Biochemist: The site on this DUF4156 domain-containing protein from a Burkholderiaceae bacterium mixes greasy side chains, charged groups and exposed backbone. How does an antibody Fv cover the first without stranding the others?

The target is MKKPTKLLLGLMCATPLVASAVTHYTVAHTRIHGQDVIIFPVSGKMKAVPSSDKEALVRGLTRCANSAGLSGRAVIAWPNHNGTVGAYGPKKVIPHFETINMNWVTQRVNKKLACD

The starting Fv is VH: DVQLQESGPSLVKPSQTLSLTCSVTGDSDTNDDWSWIRKFPGNRLEYMGYVIMNIFKVYNPSLKSRISITRDTSKNQYYLDLNSVTTEDTATYYCANDDADYWGQGTLVTVSA VL: DIVLTQSPATLSVTPGNSVSLSCRASQSIEDYLHWYQQKSHESPRLLIKYASKLASGIPSRFSGSGSGTDFTLSINSVETEDFGMYFCQQEYSQPFTFGGGTKLEIK

Backbone model:
């Protein structure tokens, strides 16, 4: 039996509100070196983004993932032109990304995350 | 298998906002990049900006606060808004996805009084 | 911003001859340099990625070389379909920038 949400029946007149567009991301939710991570595969263009902007992005993605019930911290991962993986996220996990290719990431994609 | 097509006005008056739509057909992914590039008379190309993951927006500093790139994944569209245009903004505008292998046909926009 | 300087601005060639086009960066961009062809009334077409990697579907008469600041696009035995504009573009740092282009025209 499905439980109604806390707002379901008491707010029937509010449910027709125009909903904002919901953006879906494909992610790999896994554990690396004892750390839960949500890995967001992204474009190689990310390499050129300043570190401060990468930090802000990862913080926002972490908040979105945690709000959706996925534990851990976000990592953005991108293909370098030489087949290695660039990554930005918790320092504890970054060395792992120096040892893999993007196939490792794509094979572990297992969630679709909705963010506002 | 992805196709892009630009649409919008071909003539805009100075000081107005230039608004263009890029319509995407075929399979697309929110994790993809979406770019706007323009070609001026005289064959000079400018990379205007792009959106990564529908969240992170990177704009050419030459366009500063005049540019906005947004995406609506529910409509398979993304948009360019360029405020306060002048005749120097006359160009052919292209949208492209993050593969760089998929380009729209381009749309000529003339800014003239 | 990283400035890309292309030379020559115009190159006239008889079909069947070979040519080289130059792109020089104002600072090292490693091998983050792409080459595009643009013919009249067409969208840009990717020829070379990362200085030397031939793009899918591009004839092998095209090749690229260089790293750091000096880059070359070579076309062996130019064909009539090769006439048009050629642009280099850097993807090393933002904002991404293009060179001023080289026009390849029939002699």
């Amino acid at each position: 039996m499905k439980k109604p949400t806390k707002l379901l029946l008491g707010l029937m007149c509010a449910t027709p509100l125009v909903a904002s567009a919901v953006t879906h991301y494909t992610v790999a939710h896994t554990r690396i070196h004892g750390q839960d991570v949500i890995i967001f595969p992204v474009s190689g263009k990310m390499k050129a983004v300043p570190s401060s902007d990468k930090e802000a992005l990862v913080r926002g993605l972490t908040r979105c993932a945690n709000s959706a019930g996925l534990s851990g911290r976000a990592v953005i991962a991108w293909p370098n032109h030489n087949g290695t993986v660039g990554a930005y996220g918790p320092k504890k996990v970054i060395p792992h990304f120096e040892t893999i290719n993007m196939n490792w990431v794509t094979q572990r994609v297992n969630k679709k995350l909705a963010c506002d | 298998d992805v196709q892009l097509q630009e649409s919008g006005p071909s003539l805009v008056k100075p000081s107005q906002t230039l608004s263009l739509t890029c319509s995407v057909t075929g399979d697309s992914d929110t994790n993809d990049d979406w770019s706007w590039i323009r070609k001026f008379p005289g064959n000079r190309l400018e990379y205007m900006g792009y959106v990564i993951m529908n969240i992170f927006k990177v704009y050419n500093p030459s366009l500063k606060s005049r540019i906005s790139i947004t995406r609506d994944t529910s409509k398979n569209q993304y948009y360019l808004d360029l405020n306060s245009v002048t005749t120097e903004d006359t160009a052919t505008y292209y949208c492209a996805n993050d593969d760089a292998d998929y380009w729209g046909q381009g749309t000529l926009v003339t800014v003239s009084a | 911003d990283i400035v890309l300087t292309q030379s020559p601005a115009t190159l006239s060639v008889t079909p069947g001859n070979s040519v080289s086009l130059s792109c020089r960066a104002s600072q090292s961009i490693e091998d983050y340099l792409h080459w595009y062809q643009q013919k009249s009334h067409e969208s840009p077409r990717l020829l070379i990625k990362y200085a030397s990697k031939l793009a899918s579907g591009i004839p092998s008469r095209f090749s690229g070389s260089g790293s750091g600041t000096d880059f070359t696009l070579s076309i062996n035995s130019v064909e009539t379909e090769d006439f048009g504009m050629y642009f280099c573009q850097q993807e090393y740092s933002q904002p991404f920038t293009f060179g001023g282009g080289t026009k390849l025209e029939i002699k």

Structural biologist: All structures and binding outcomes here are computed estimates, and none has been measured. Numbering runs sequentially along each chain, and residues without VH or VL belong to the target.

Biochemist: How would you describe the impact of VH I52A/N54A?

Structural biologist: Negligible, the models suggest. In CDR-H2, VH A52 gives up isoleucine's packing on K45 and M46, while VH A54 settles against T23. VH F56 picks up M46, perhaps compensating.

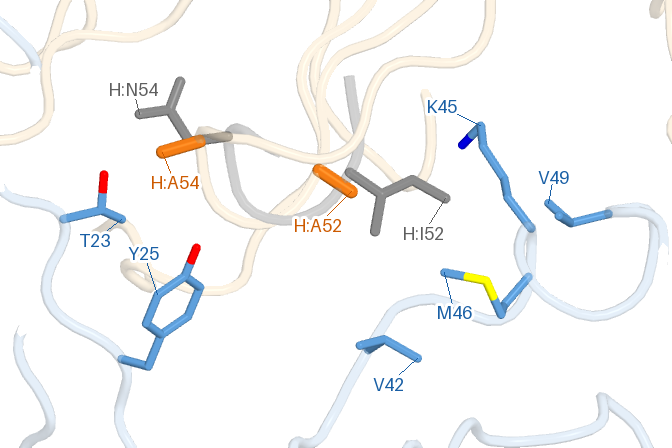
VH I52A/N54A near T23, K45 and M46, with old side chains gray, new ones orange and target residues blue. Here and below, any dashes link polar atoms that lie close in one sampled model; only those that persist from model to model count as bonds in the text.

Biochemist: Characterise the outcome of VH T30S/N31Q.

Structural biologist: Predicted binding is essentially unchanged. These CDR-H1 residues lose their hydrogen bonds to the H24 and P41 backbone, so those bonds seem dispensable at this stage.

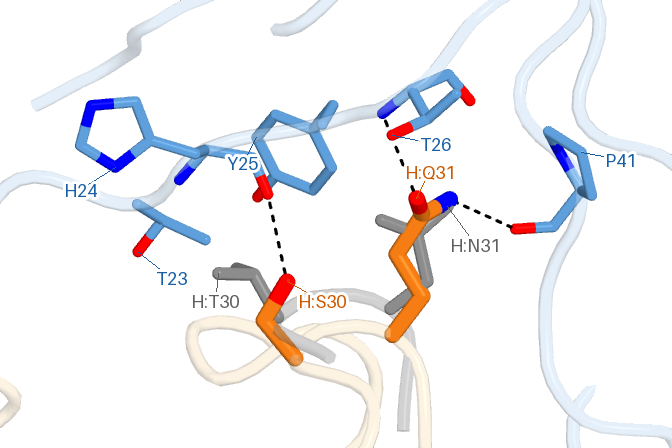
VH T30S/N31Q with T23, H24 and P41.

Biochemist: Does VH D33P/I52F with VL Q94M/F96Y still hold on as well?

Structural biologist: About as well, by prediction, in a shifted pose. Proline forfeits the K45 salt bridge and both CDR-L3 positions leave A48, but the larger VH F52 adds S43 and V49, possibly offsetting that.

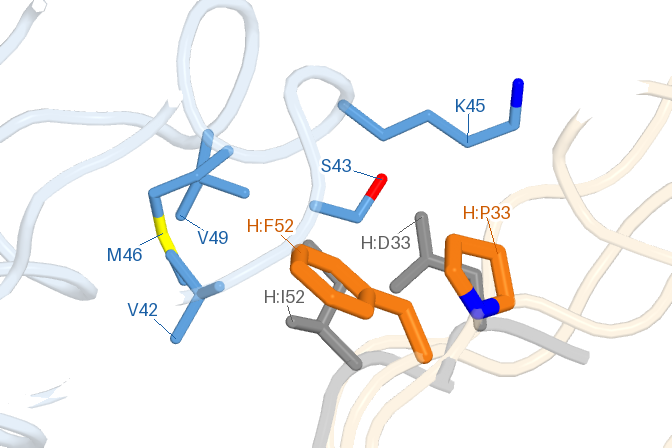
VH D33P/I52F with S43, K45, M46 and V49.

Biochemist: Should VL Y32K/E91D go into affinity maturation?

Structural biologist: No, it is predicted to undermine binding severely, and no reliable pose emerges. VL Y32 lies against K47 and H81, where lysine could bring charge repulsion. VL E91, which grazes K45, changes too, so blame is uncertain.

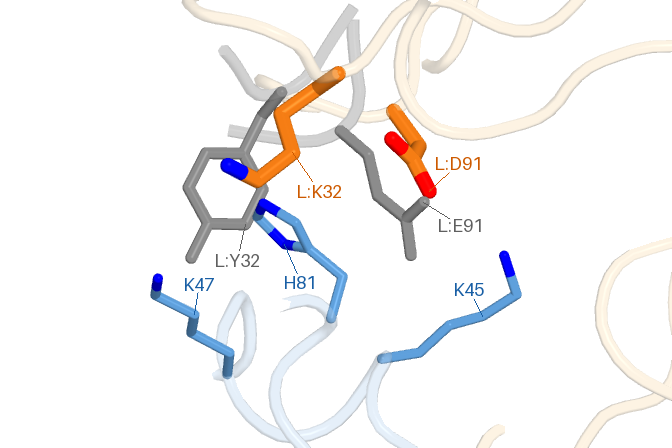
VL Y32K/E91D with K45, K47 and H81.

Biochemist: My colleague thinks VH T30Y with VL S93R binds more poorly than the parent sequence. True?

Structural biologist: No, computed binding is comparable. Tyrosine loses threonine's hold on T23 and H24, and arginine, like serine, only brushes A48.

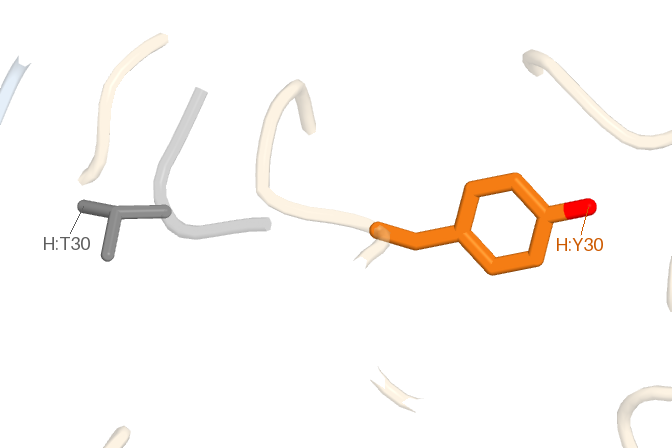
VH T30Y, with the old binder laid onto the new pose and no target residue close enough to draw.

Biochemist: Does VH T30D make it bind better?

Structural biologist: Yes, predicted binding rises greatly, and this becomes the parent sequence. Aspartate keeps threonine's contacts, adds packing on Y25 and pairs main chain to main chain with H24. Next door, VH D29 gains a hydrogen bond to T26. I infer that aspartate seats CDR-H1 along this strand as serine and tyrosine do not.

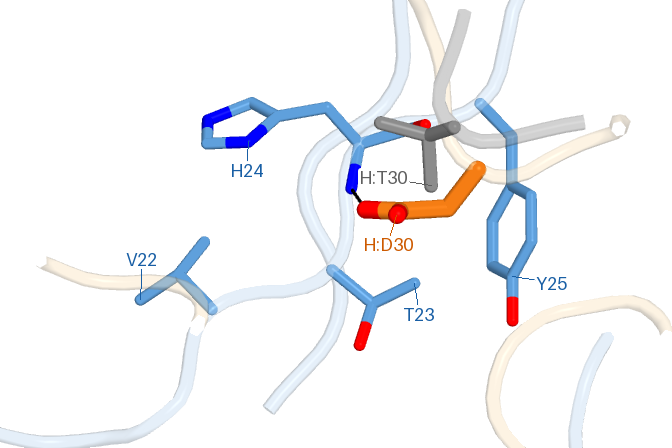
VH T30D beside T23, H24 and Y25.

Biochemist: What is the impact of VH D27T/D30N/F56D with VL Y50W?

Structural biologist: Strongly negative in the prediction, and the pose moves. VH N30 loses the strand, while VH D56 trades packing on M46, V49, D53 and L57 for a like charge near D53. Either could be costly. VH T27 loses only a glancing contact, and VL W50 still meets H81.

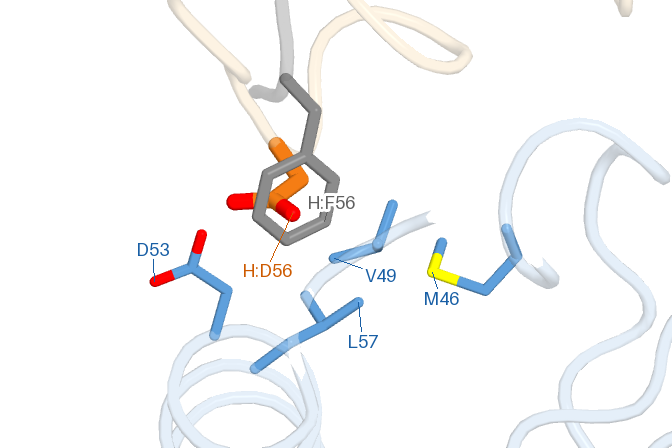
VH F56D with M46, V49, D53 and L57.

Biochemist: And the outcome of VH M53F/F56V?

Structural biologist: Badly impaired binding is predicted. VH F53 still touches Y25, F40 and V42 but loses M46 and the main-chain hydrogen bond to Y25. The smaller VH V56 loses M46 and D53. Strand pairing at H24 also goes, so a rigid ring may fit poorly, though neither change is isolated.

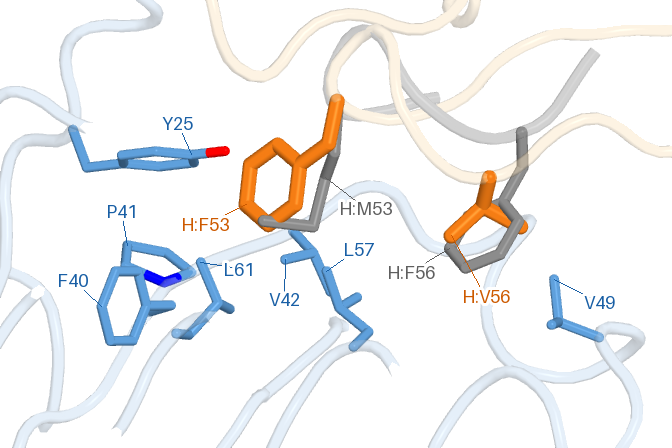
VH M53F/F56V with Y25, F40, V42, V49 and L57.

Biochemist: Does VL Q94L hold on as well as the parent sequence?

Structural biologist: No, it is modelled to hold less well. Leucine packs against A48, where this parent's glutamine has no stable contact, so the contacts don't explain the decline.

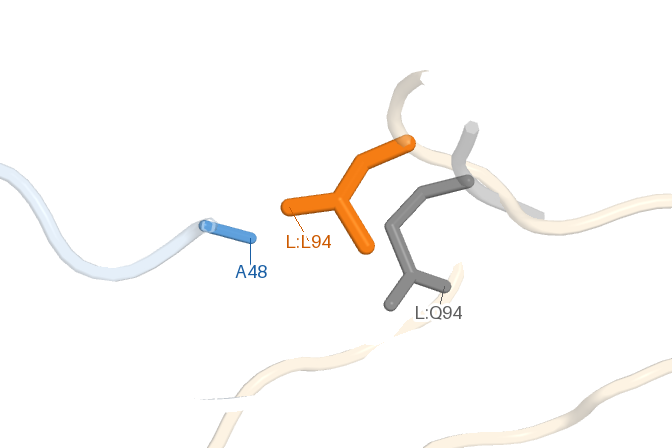
VL Q94L beside A48.

Biochemist: Should VH D33P/F56Y with VL D31Y/E91Q go forward?

Structural biologist: Yes, it is expected to boost binding, and all four changes join the parent sequence. VH Y56 keeps a ring on V49 and L57 while hydrogen-bonding to D53, a plausible match for a greasy patch with an acidic edge. VH P33 exchanges the K45 salt bridge for packing on S43. VL Y31 rests on H81 without aspartate's hydrogen bond, and VL Q91 packs on K45. No single change can take the credit.

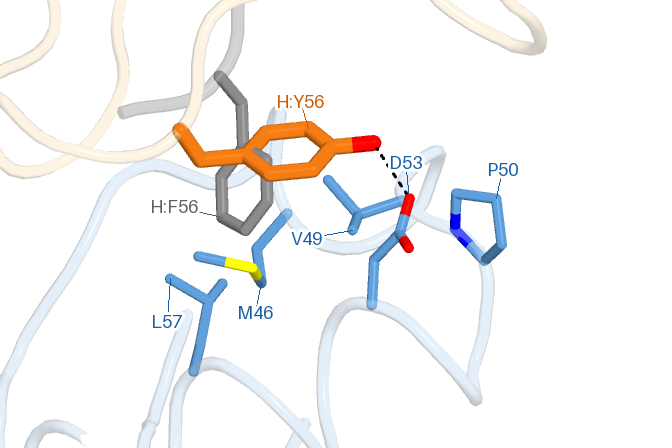
VH F56Y with V49, D53 and L57.

Biochemist: Is my colleague right that VH S35F binds more poorly?

Structural biologist: Yes, far more poorly, by prediction. Serine hardly reaches K45. Phenylalanine packs against it, but VH Y50 and VH I52 lose that contact, suggesting that the ring crowds the lysine's niche.

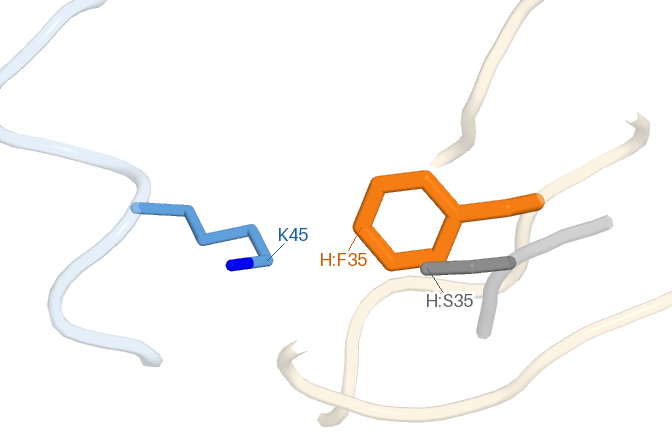
VH S35F beside K45.

Biochemist: Does VH I55L with VL F96G improve things?

Structural biologist: No, computed binding is much worse. Leucine largely slips off L57, glycine removes the ring against K45 and A48, and the hydrogen bond from VH Y56 to D53 disappears. A cavity or a looser CDR-L3 could contribute, but the two changes can't be separated.

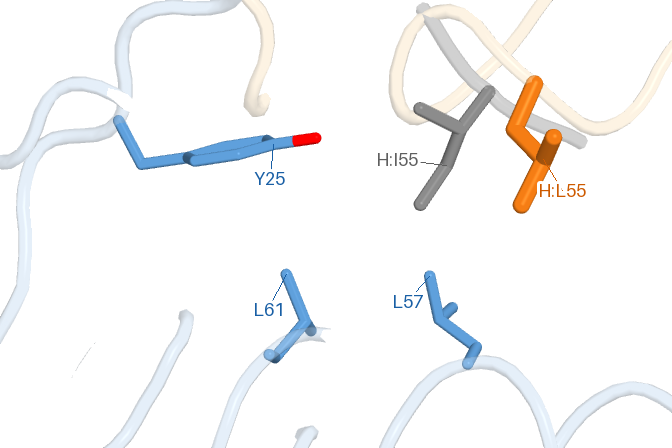
VH I55L with Y25, L57 and L61.

Biochemist: How would you describe the impact of VH I52L/K57I?

Structural biologist: Positive, according to the models, so both enter the parent sequence. Leucine covers K45 and M46 as isoleucine does, and VH M53 regains M46. Neither residue at VH 57 contacts the target steadily, so the contacts explain little beyond possibly snugger packing.

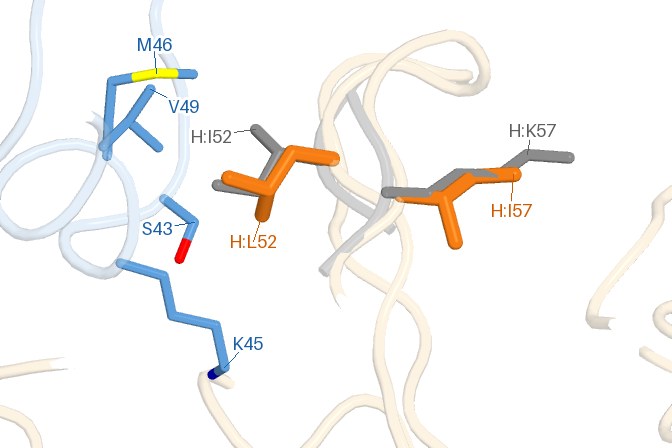
VH I52L/K57I with K45 and M46.

Biochemist: Characterise VH D29N/M53L.

Structural biologist: Predicted binding stays about level. VH N29 drops the T26 hydrogen bond. VH L53 loses F40, L61 and I76 but keeps Y25, V42, M46 and the bond to Y25.

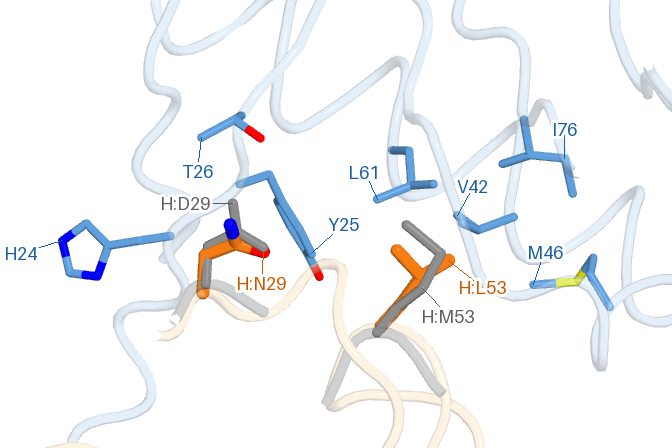
VH D29N/M53L with Y25, T26, V42, M46, L61 and I76.

Biochemist: Does VH M53L alone hold on as well?

Structural biologist: Yes, about as well in the models, with the same contacts kept and lost at that position. Methionine's extra reach apparently adds little.

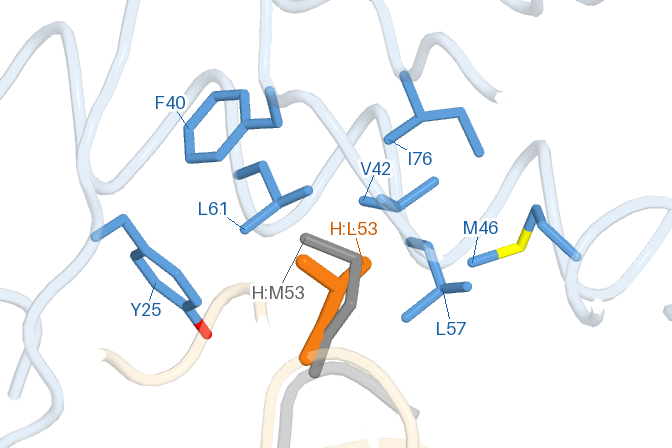
VH M53L among Y25, F40, V42, M46, L61 and I76.

Biochemist: Should VH P33D/Y50W/L52E with VL Y32W go into maturation?

Structural biologist: No, it is predicted to weaken binding, with a shifted pose. VH D33 restores its K45 salt bridge, but VH D98 loses its own. VH E52 leaves K45 and hydrogen-bonds to S43, VH W50 adds M46 and V49, and VL W32 swaps H81 for G44. Burying a carboxylate beside M46 may cost more than the new contacts repay.

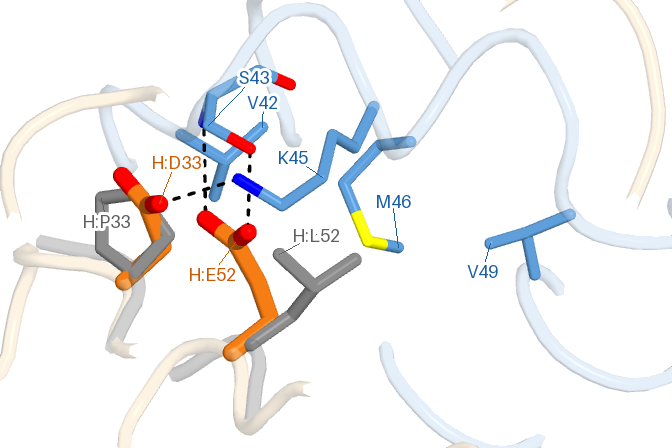
VH P33D/L52E with S43, K45 and M46.

Biochemist: Which design comes out best?

Structural biologist: The one carrying VH T30D/D33P/I52L/F56Y/K57I and VL D31Y/E91Q, predicted to bind far better than the start, with a confidently modelled interface.

Its sequence is VH: DVQLQESGPSLVKPSQTLSLTCSVTGDSDDNDPWSWIRKFPGNRLEYMGYVLMNIYIVYNPSLKSRISITRDTSKNQYYLDLNSVTTEDTATYYCANDDADYWGQGTLVTVSA VL: DIVLTQSPATLSVTPGNSVSLSCRASQSIEYYLHWYQQKSHESPRLLIKYASKLASGIPSRFSGSGSGTDFTLSINSVETEDFGMYFCQQQYSQPFTFGGGTKLEIK

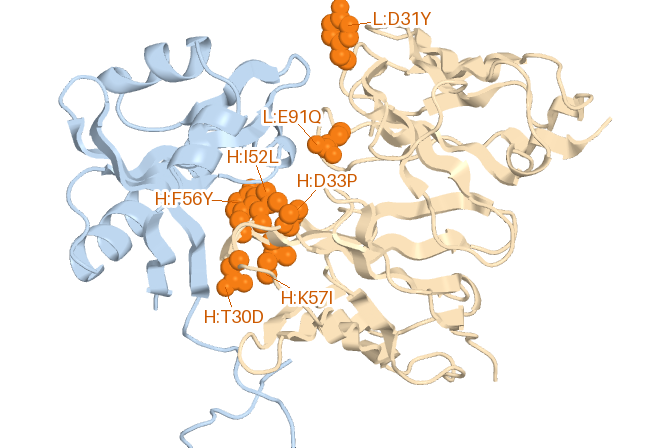
The final complex, target pale blue and binder pale orange, with side chains that differ from the start as orange spheres.

Biochemist: So what does this target want?

Structural biologist: The predictions favor aspartate at VH 30 against the T23 to Y25 strand, the clearest single gain. They favor methionine or leucine at VH 53 against Y25, V42 and M46. On evidence from combined changes, they also favor leucine at VH 52, isoleucine at VH 55 against L57, and tyrosine at VH 56 spanning V49 and D53.

In the best model, K45 sits among VH Y50, VH L52, VL Q91 and VL F96, with salt bridges from VH D98 and VH D99, while tyrosines at VL 31, 32 and 50 surround H81.

The models argue against bulk at VH 35 and leucine at VL 94. More tentatively, they disfavor an acid facing D53, a lysine facing K47, and stripping the rings from VH 56 or VL 96.